# Adapting a minibinder to the mixed surface of a GDSL-like hydrolase

A surface that mixes hydrophobic side chains, charged residues and a β-strand poses a problem of compensation: a binder must cover the nonpolar groups without leaving polar ones stripped of water and unpaired. The target here, a GDSL-like lipase/acylhydrolase family protein from Micrococcales, presented such a site.

Target sequence, possibly a single domain: MRIAETVGAPRVVLSSIPPLDDAPELATELNSYLEDLAGEQGWEWVDAAAGLRDGERFAPGMASDGVHPTQEGARVIGEAVREAVSG

Starting minibinder of 91 residues: MELDPEERREILRALQRLIEEAVRRELPRYEERDASGRRVRIFVIVVASKDEADAVARELGPSDGERIIFTPAADLIRELPRERRRRRRSR

The predicted pose of the binder on its target:
């Protein structure tokens, strides 16, 4: 017989959003709010979008239209999330 | 883009609700699946669209011991300035 185990409280990790080139300050504000929300809820915070940014906008090659990450941008996000999961 | 304070507050509250609902939806399934004793994490990634979520999920590949959810709330936020421009032109 297998007994279902609770591994303590579930851990919630909230991650940053990618930039919005036509509204860079909005994306920055939302990330600040999400970080504060994580603190209020007891969730972890990870800035998975850090590698996508140059300032408040997408770094070169990270997005095709200022909103949607390229394949390279998606790889950067995925790598950051995979690394955080392993920690 | 410029938003008045009320619009900004409405967007932030909507985003908070979407994230809280997504987390609440996943928590019960999470506890049922983890009989191995591993730490289980729920990642919430806010993306611009479902297409973006699919692209990131392809790069991530399968994972064990965590639940990754994508919340395409950025489309709503990005569309708000367009809604205001349309209302002005239709006046």
């Amino acid at each position: 017989m297998r007994i279902a185990e609770t591994v303590g409280a579930p851990r919630v990790v909230l991650s940053s959003i990618p930039p919005l080139d036509d509204a860079p300050e909005l994306a920055t504000e939302l990330n600040s709010y999400l970080e504060d929300l994580a603190g209020e809820q007891g969730w972890e915070w990870v800035d998975a979008a850090a590698g996508l940014r140059d300032g408040e906008r997408f770094a070169p090659g990270m997005a095709s239209d200022g909103v949607h990450p390229t394949q390279e941008g998606a790889r950067v996000i995925g790598e950051a999330v995979r690394e955080a999961v392993s920690g | 883009m410029e938003l008045d304070p009320e619009e900004r507050r409405e967007i932030l509250r909507a985003l908070q609700r979407l994230i809280e609902e997504a987390v609440r939806r996943e928590l019960p399934r999470y506890e049922e699946r983890d009989a191995s004793g591993r730490r289980v994490r729920i990642f919430v990634i806010v993306v611009a669209s479902k297409d973006e979520a699919d692209a990131v999920a392809r790069e991530l590949g399968p994972s064990d011991g965590e639940r990754i959810i994508f919340t395409p709330a950025a489309d709503l936020i990005r569309e708000l300035p367009r809604e205001r421009r349309r209302r002005r032109r239709s006046r």

All structures and binding outcomes were computed rather than measured. The starting design, which could not be placed reliably on the target, served as the first reference. Each candidate added script-chosen binder mutations to the reference, the best design so far, and they were carried forward only if the candidate improved on it.

## 1. Leu12Arg/Phe43Leu/Ala48Ser/Glu59Gly

In the presence of Leu12Arg/Phe43Leu/Ala48Ser/Glu59Gly, predicted binding was enhanced, and this candidate became the reference. A defined pose emerged in which Arg12, in the binder's first helix, formed a salt bridge with target Glu29 and lay against target Tyr33. Leu43 on the binder strand met target Val13, while Ser48 and Gly59 only grazed the target. Charge pairing and aliphatic packing plausibly helped, but no mutation was tested alone.

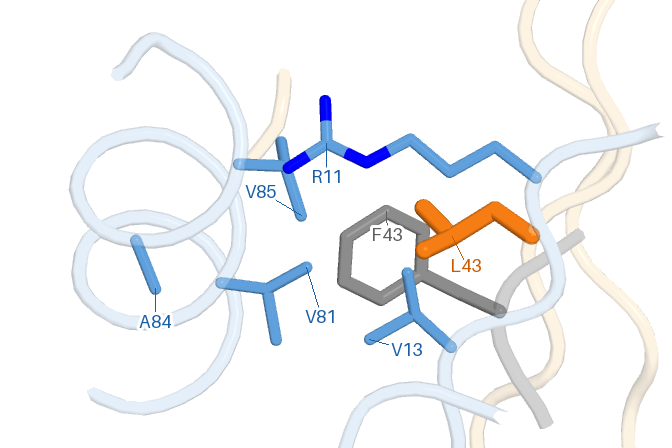
Phe43Leu, with the old side chain gray, the new one orange, and target residues including Val13, Val81 and Val85 blue. Only one of the repeated predictions is pictured each time, with dashes for its possible hydrogen bonds; only those that persist from model to model count as bonds in the text.

## 2. Ala73Gln

The predicted effect of Ala73Gln was much weaker binding. Ala73, in the binder's fourth helix, had lightly touched target Ile17; with glutamine, no reliable pose remained. A longer, polar side chain probably fitted poorly beside this hydrophobic loop residue.

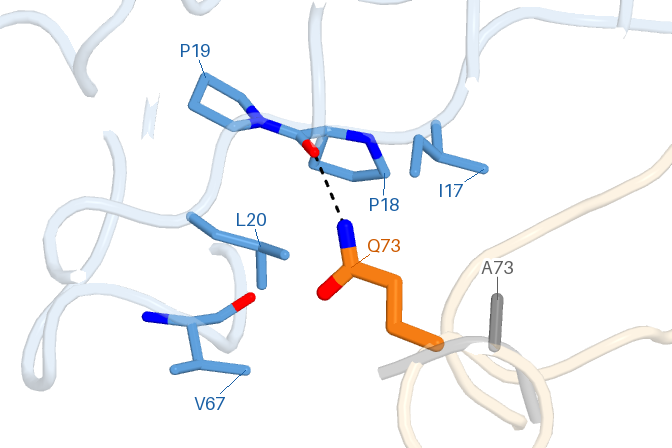
Ala73Gln beside target Ile17, Pro18, Leu20 and Val67.

## 3. Val44Met

Val44Met rendered the binder less potent in the prediction. This strand position kept its backbone hydrogen bond to target Val13 and added packing against target Val12. However, the pose shifted, and despite some new contacts, binder Gln16 left target Leu37 and binder Leu60 lost its backbone hydrogen bond to target Arg82. Compact, β-branched valine may have seated the strand better.

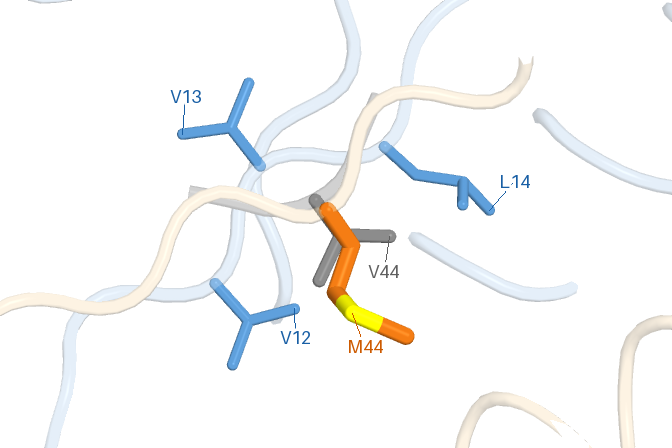
Val44Met beside target Val12, Val13 and Leu14.

## 4. Val56Glu/Asp75Asn

The Val56Glu/Asp75Asn variant was expected to bind less avidly than the reference, and its placement became uncertain. Val56, in the binder's third helix, had rested on target Ile77, whereas binder Asp75 had no consistent partner. Introducing a carboxylate at a hydrophobic contact was therefore the likelier cause.

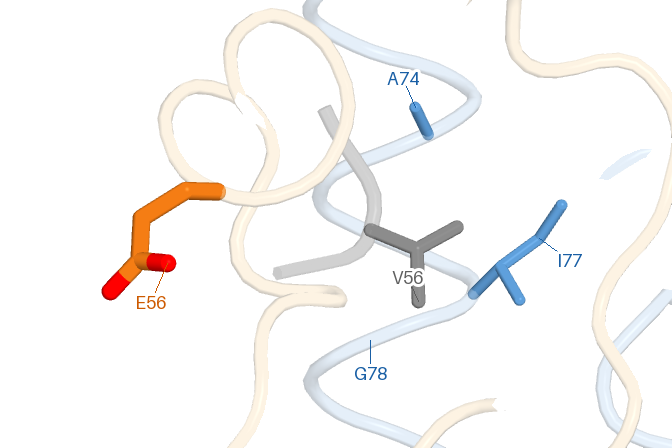
Val56Glu, laid onto the earlier design's pose, with target Ala74, Ile77 and Gly78.

## 5. Glu52Leu/Ala55Val

Glu52Leu/Ala55Val was predicted to destabilize the complex, and no dependable pose survived. In the binder's third helix, Glu52 had lain against target Pro69 and Ala55 had brushed target Ala74. Both replacements were more hydrophobic, but valine is a poorer helix former than alanine and may have disturbed this segment.

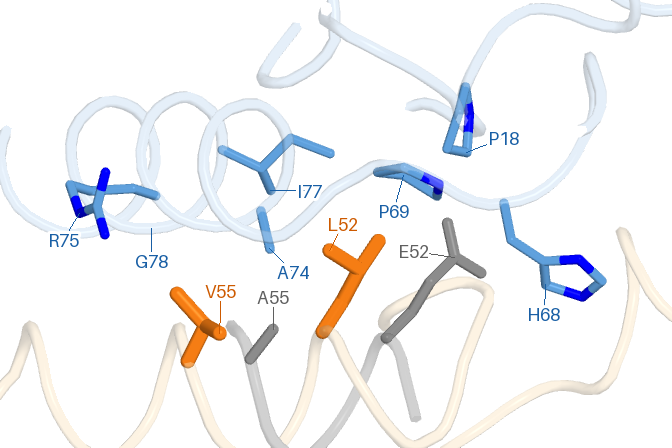
Glu52Leu/Ala55Val near target Pro18, Pro69 and Ala74.

## 6. Met1Arg/Val23Leu/Arg39Tyr/Glu52Leu

The Met1Arg/Val23Leu/Arg39Tyr/Glu52Leu variant lost predicted affinity. Binder Tyr39 covered target Gly8 to Pro10, Leu52 reached target Pro18 as well as Pro69, and Leu23 kept the contact with target Trp43. However, binder position 1 lost its backbone hydrogen bond to target Asp22, and the first helix gave up packing on target Leu14, Leu34 and Leu37. These losses may have outweighed the gains. Leucine at position 52 was evidently compatible with a defined pose.

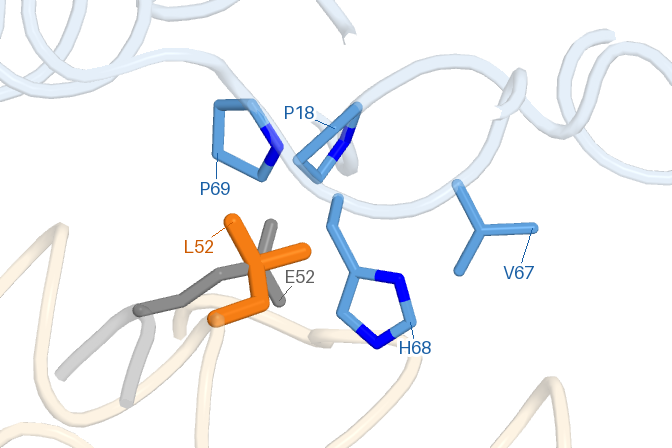
Glu52Leu beside target Pro18, Val67, His68 and Pro69.

## 7. Arg39Asp/Ile77Glu

With Arg39Asp/Ile77Glu, modelled binding was greatly diminished, and the binder had no well-defined placement. Binder Ile77, in the fourth helix, had contacted target Leu30, while loop residue Arg39 had only skimmed target Gly8. The cost of burying a charge against leucine offered the simplest explanation, although the aspartate may have contributed.

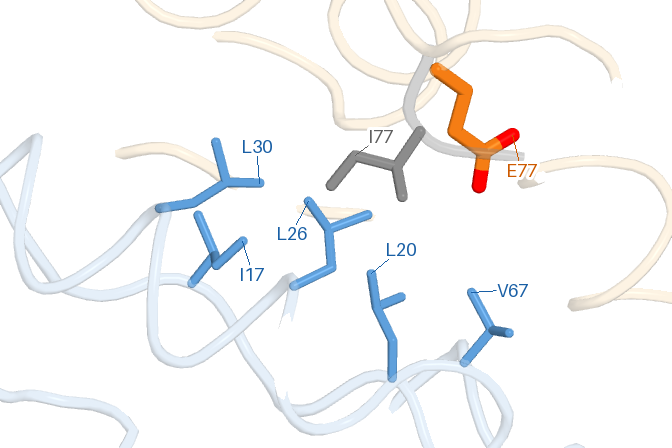
Binder Ile77Glu among target Ile17, Leu20, Leu26 and Leu30.

## 8. Tyr30Ile

The computed effect of Tyr30Ile was stronger binding, and the mutation was carried forward. The tyrosine, in a binder loop, had scarcely reached target Pro10, and isoleucine made no persistent contact. Elsewhere, binder Ile42 gained a backbone hydrogen bond with target Val13, and binder Arg41 and Ala55 met target Val85 and Gln71, respectively. The benefit seemed indirect, perhaps arising from better strand pairing.

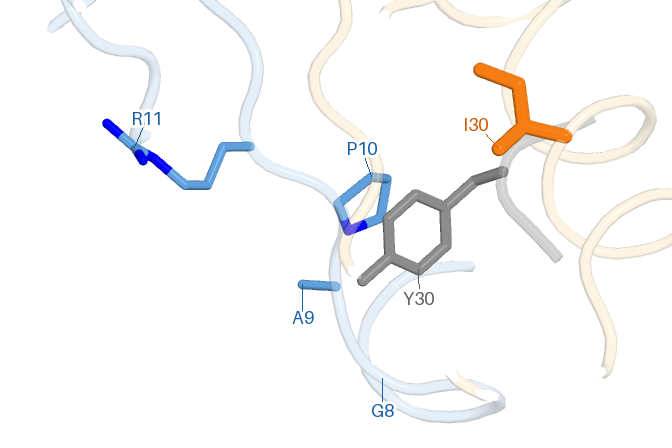
Tyr30Ile near target Gly8, Ala9, Pro10 and Arg11.

## 9. Glu31Pro/Ala55Asp

Glu31Pro/Ala55Asp made the modelled binder more potent, giving a new reference. Pro31 lightly touched target Pro10, and nearby binder Glu32 and Arg39 settled against target Gly8 and Arg11, respectively. In the third helix, Asp55 kept the contact with target Gln71 but not Ala74. Proline may have stiffened its loop favorably, though its effect was not isolated.

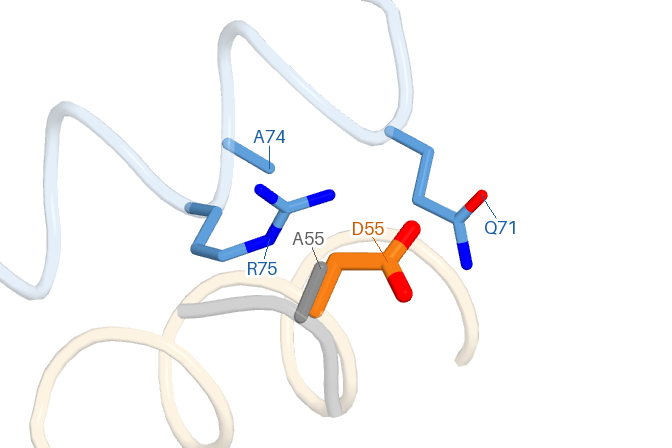
Ala55Asp beside target Gln71, Ala74 and Arg75.

## 10. Val56Ile

The Val56Ile variant was predicted to bind about as well as the reference and was not retained. Either side chain rested on target Ala74 and Ile77, suggesting that this patch accommodated an extra methylene group without rewarding it.

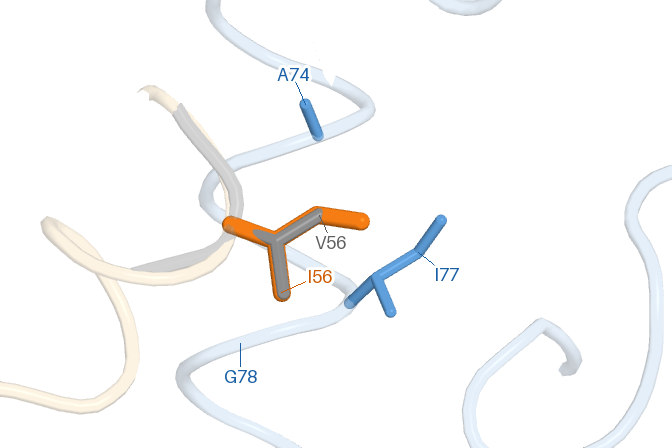
Val56Ile facing target Ala74, Ile77 and Gly78.

## 11. Glu20Asp/Pro31Ala/Glu66Ser/Arg78Gln

Glu20Asp/Pro31Ala/Glu66Ser/Arg78Gln destabilized the modelled complex. Serine at binder loop position 66 removed the salt bridge to target Arg82, and Gln78 stayed against target Val67 without arginine's hydrogen bond to its backbone. Binder Asp20 and Ala31 lost touch with target Ile3 and Pro10, respectively. Every side chain had been shortened, and the lost polar interactions were plausible contributors.

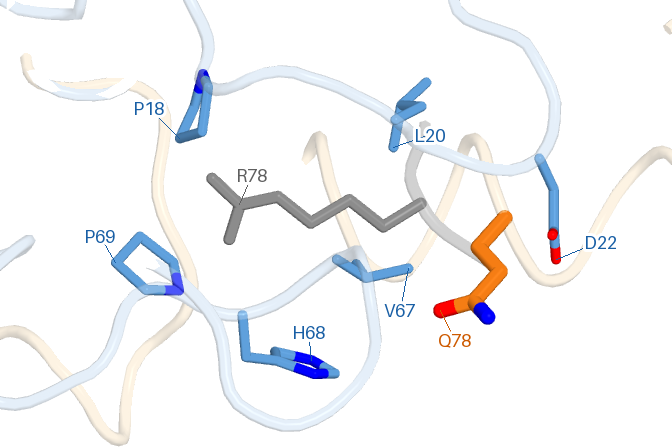
Arg78Gln near target Asp22, Val67 and His68.

## 12. Leu80Phe

The Leu80Phe variant kept its predicted affinity, so the reference stood. Neither residue at this binder loop position engaged the target consistently, which presumably left the aromatic ring nothing to contribute in this pose.

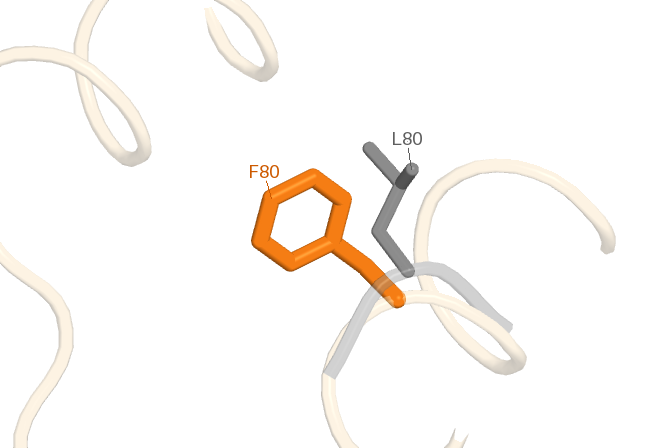
Leu80Phe, with no target residue close enough to be drawn.

## 13. Pro5Arg/Val46Pro

In the presence of Pro5Arg/Val46Pro, computed binding was enhanced, and both mutations entered the reference. On the binder strand, Pro46 extended valine's contact with target Ile17 to Ser15 and Ser16, while neighboring Ile45 gained packing on target Val81. The ring may have suited the point where the target strand became a loop. Binder position 5 remained free of steady contact, but Met1 regained packing on target Ala23, so an indirect contribution was possible.

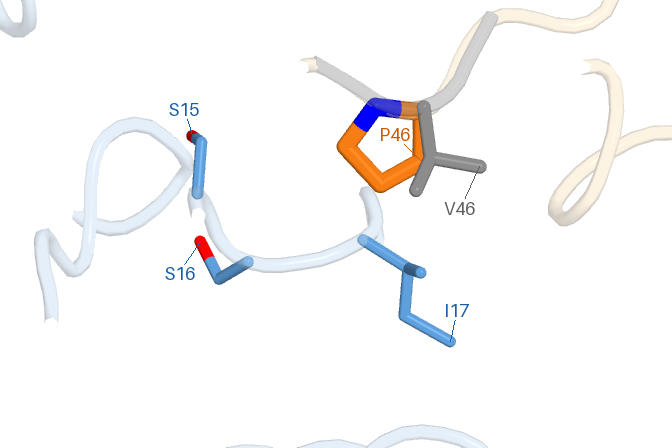
Val46Pro alongside target Ser15, Ser16 and Ile17.

## 14. Val56Ile

On the updated reference, Val56Ile left predicted binding neither stronger nor weaker and was set aside. Its target partners were still Ala74 and Ile77. Binder Asp55 gained contact with target Ala74 and binder Met1 lost target Ala23, with no evident net effect.

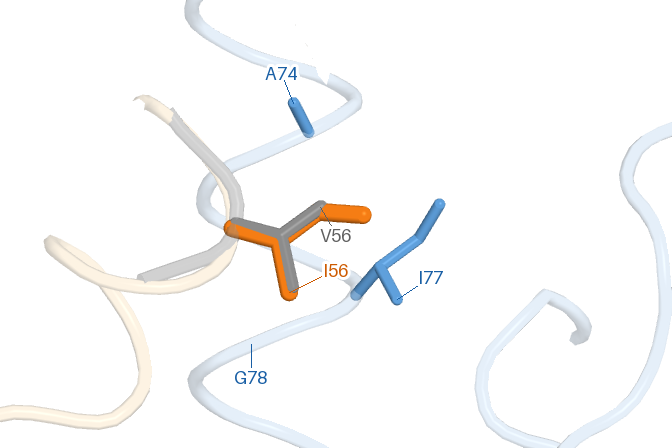
Val56Ile with target Ala74, Ile77 and Gly78.

## 15. Glu20Ile/Val56Ile

Glu20Ile/Val56Ile rendered the binder neither more nor less potent in the prediction, leaving the reference in place. In the first helix, Ile20 turned a marginal contact with target Leu37 into packing, and Ile56 behaved as before. Binder Ile45 and Pro46 lost target Val81 and Ser16, respectively, possibly offsetting that gain.

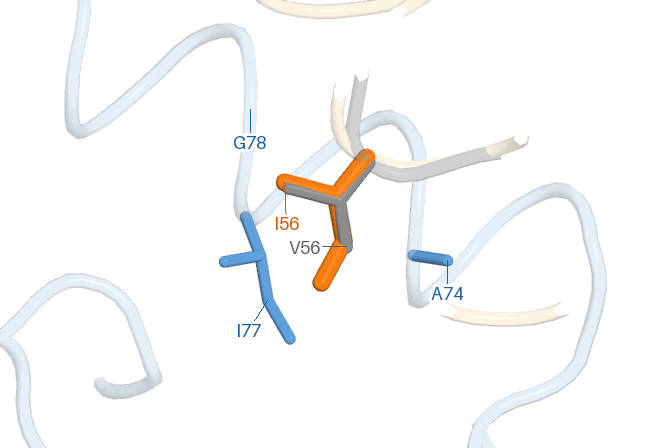
Val56Ile next to target Ala74, Ile77 and Gly78.

## 16. Val40Thr/Pro46Leu

The Val40Thr/Pro46Leu variant was expected to bind about as well as the reference and was not adopted. Binder Thr40 preserved the backbone hydrogen bond to target Arg11, an interaction needing no particular side chain. Leu46 retained target Ile17 but not Ser15 or Ser16, suggesting that proline's broader contact was dispensable.

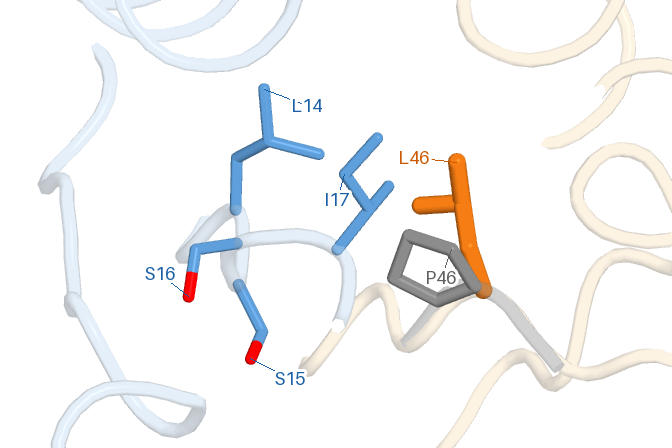
Pro46Leu alongside target Leu14, Ser15, Ser16 and Ile17.

## 17. Ile42Tyr/Leu43Phe

Ile42Tyr/Leu43Phe was computed to destabilize the complex severely. On the binder strand, Tyr42 kept the backbone hydrogen bonds but lost packing on target Pro10, while Phe43 reached target Val81 and Val85 in addition to Val13. Binder Val23 left target Val12, and binder Arg78 lost a hydrogen bond to target His68. The rings may have strained the surrounding fit, although the contacts hardly explained so large a decline.

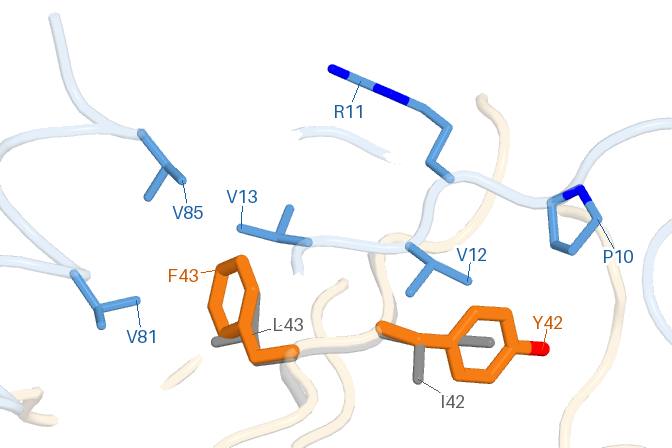
Ile42Tyr/Leu43Phe with target Pro10, Val12, Val13, Val81 and Val85.

## 18. Ile11Tyr/Arg39Glu/Val40Met/Leu60Gln

The Ile11Tyr/Arg39Glu/Val40Met/Leu60Gln variant suffered a large loss of predicted affinity. In the binder's third helix, Gln60 held target Arg82 but lacked leucine's packing on target Gly78 and Val81. In the first, Tyr11 contacted target Leu26 instead of Leu30. Glu39 removed a like-charge pairing with target Arg11 but forfeited a hydrogen bond to the backbone of target Ala9, while Met40 kept its backbone pairing. Lost hydrophobic packing was one likely factor.

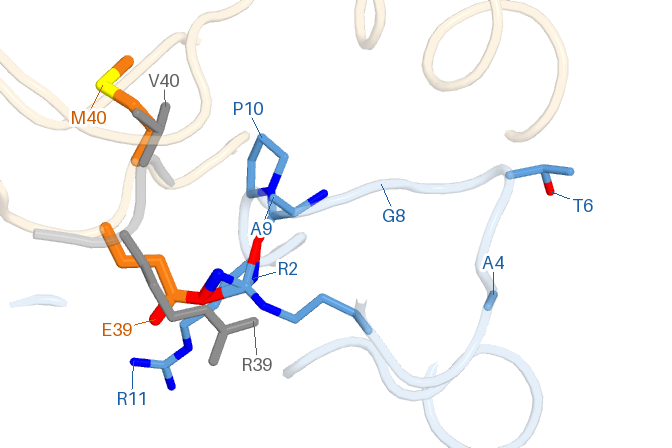
Arg39Glu/Val40Met near target Gly8, Ala9, Pro10 and Arg11.

## 19. Gly37Leu

With Gly37Leu, predicted binding was enhanced, and the mutation was kept. Neither residue at this position in the binder's second helix made lasting target contact, but the pose shifted. Binder Arg8 and Ile11 left target Glu29 and Leu30, respectively, for target Tyr33, and binder Arg12 reached target Glu40. Replacing flexible glycine may have steadied the fold; no direct contact explained the movement.

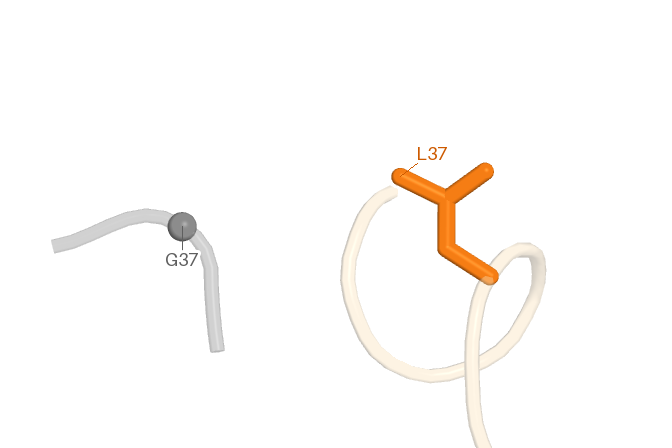
Gly37Leu, with the old binder laid onto the new pose and no target residue near enough to be drawn.

## The resulting design and the preferences of the site

Candidate 19 was the best overall and was predicted to bind far better than the starting design, in a well-defined pose. It carried Pro5Arg/Leu12Arg/Tyr30Ile/Glu31Pro/Gly37Leu/Phe43Leu/Val46Pro/Ala48Ser/Ala55Asp/Glu59Gly.

Final sequence: MELDREERREIRRALQRLIEEAVRRELPRIPERDASLRRVRILVIPVSSKDEADDVARGLGPSDGERIIFTPAADLIRELPRERRRRRRSR

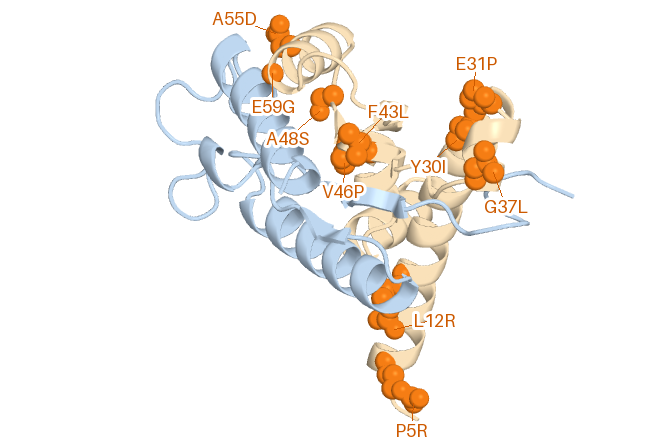
The final complex, with the target pale blue, the binder pale orange, and side chains differing from the start as orange spheres.

The predictions favored a binder strand paired with the target's, with the backbone of binder positions 40, 42 and 44 bonded along target Arg11, Val13 and Ser15. Aliphatic Ile42, Leu43 and Val44 suited this binder segment, and position 46 accepted proline or leucine.

On the flanking helices, they favored nonpolar side chains: binder Leu15 and Ile19 against target Leu30, Tyr33 and Trp43, valine or isoleucine at 56 against target Ile77, Leu60 against target Val81, and binder Ile77 against target Ile17, with a small residue at 73. Complementary charges completed the final model, binder Arg8, Arg12 and Glu66 pairing with target Asp36, Glu40 and Arg82, respectively. Binder Ile30 and Leu37 appeared to help indirectly. Binder Leu80 ended up against the target helix bearing Leu26 and Leu30, so its earlier tolerance of phenylalanine might no longer hold.

The predictions disfavored glutamine at binder position 73 and methionine at 44. Less certainly, because these mutations came in combinations, they argued against carboxylates at 56 and 77, aromatic rings at 42 and 43, leucine at 52, a polar residue at 60, and shortening Glu66 or Arg78.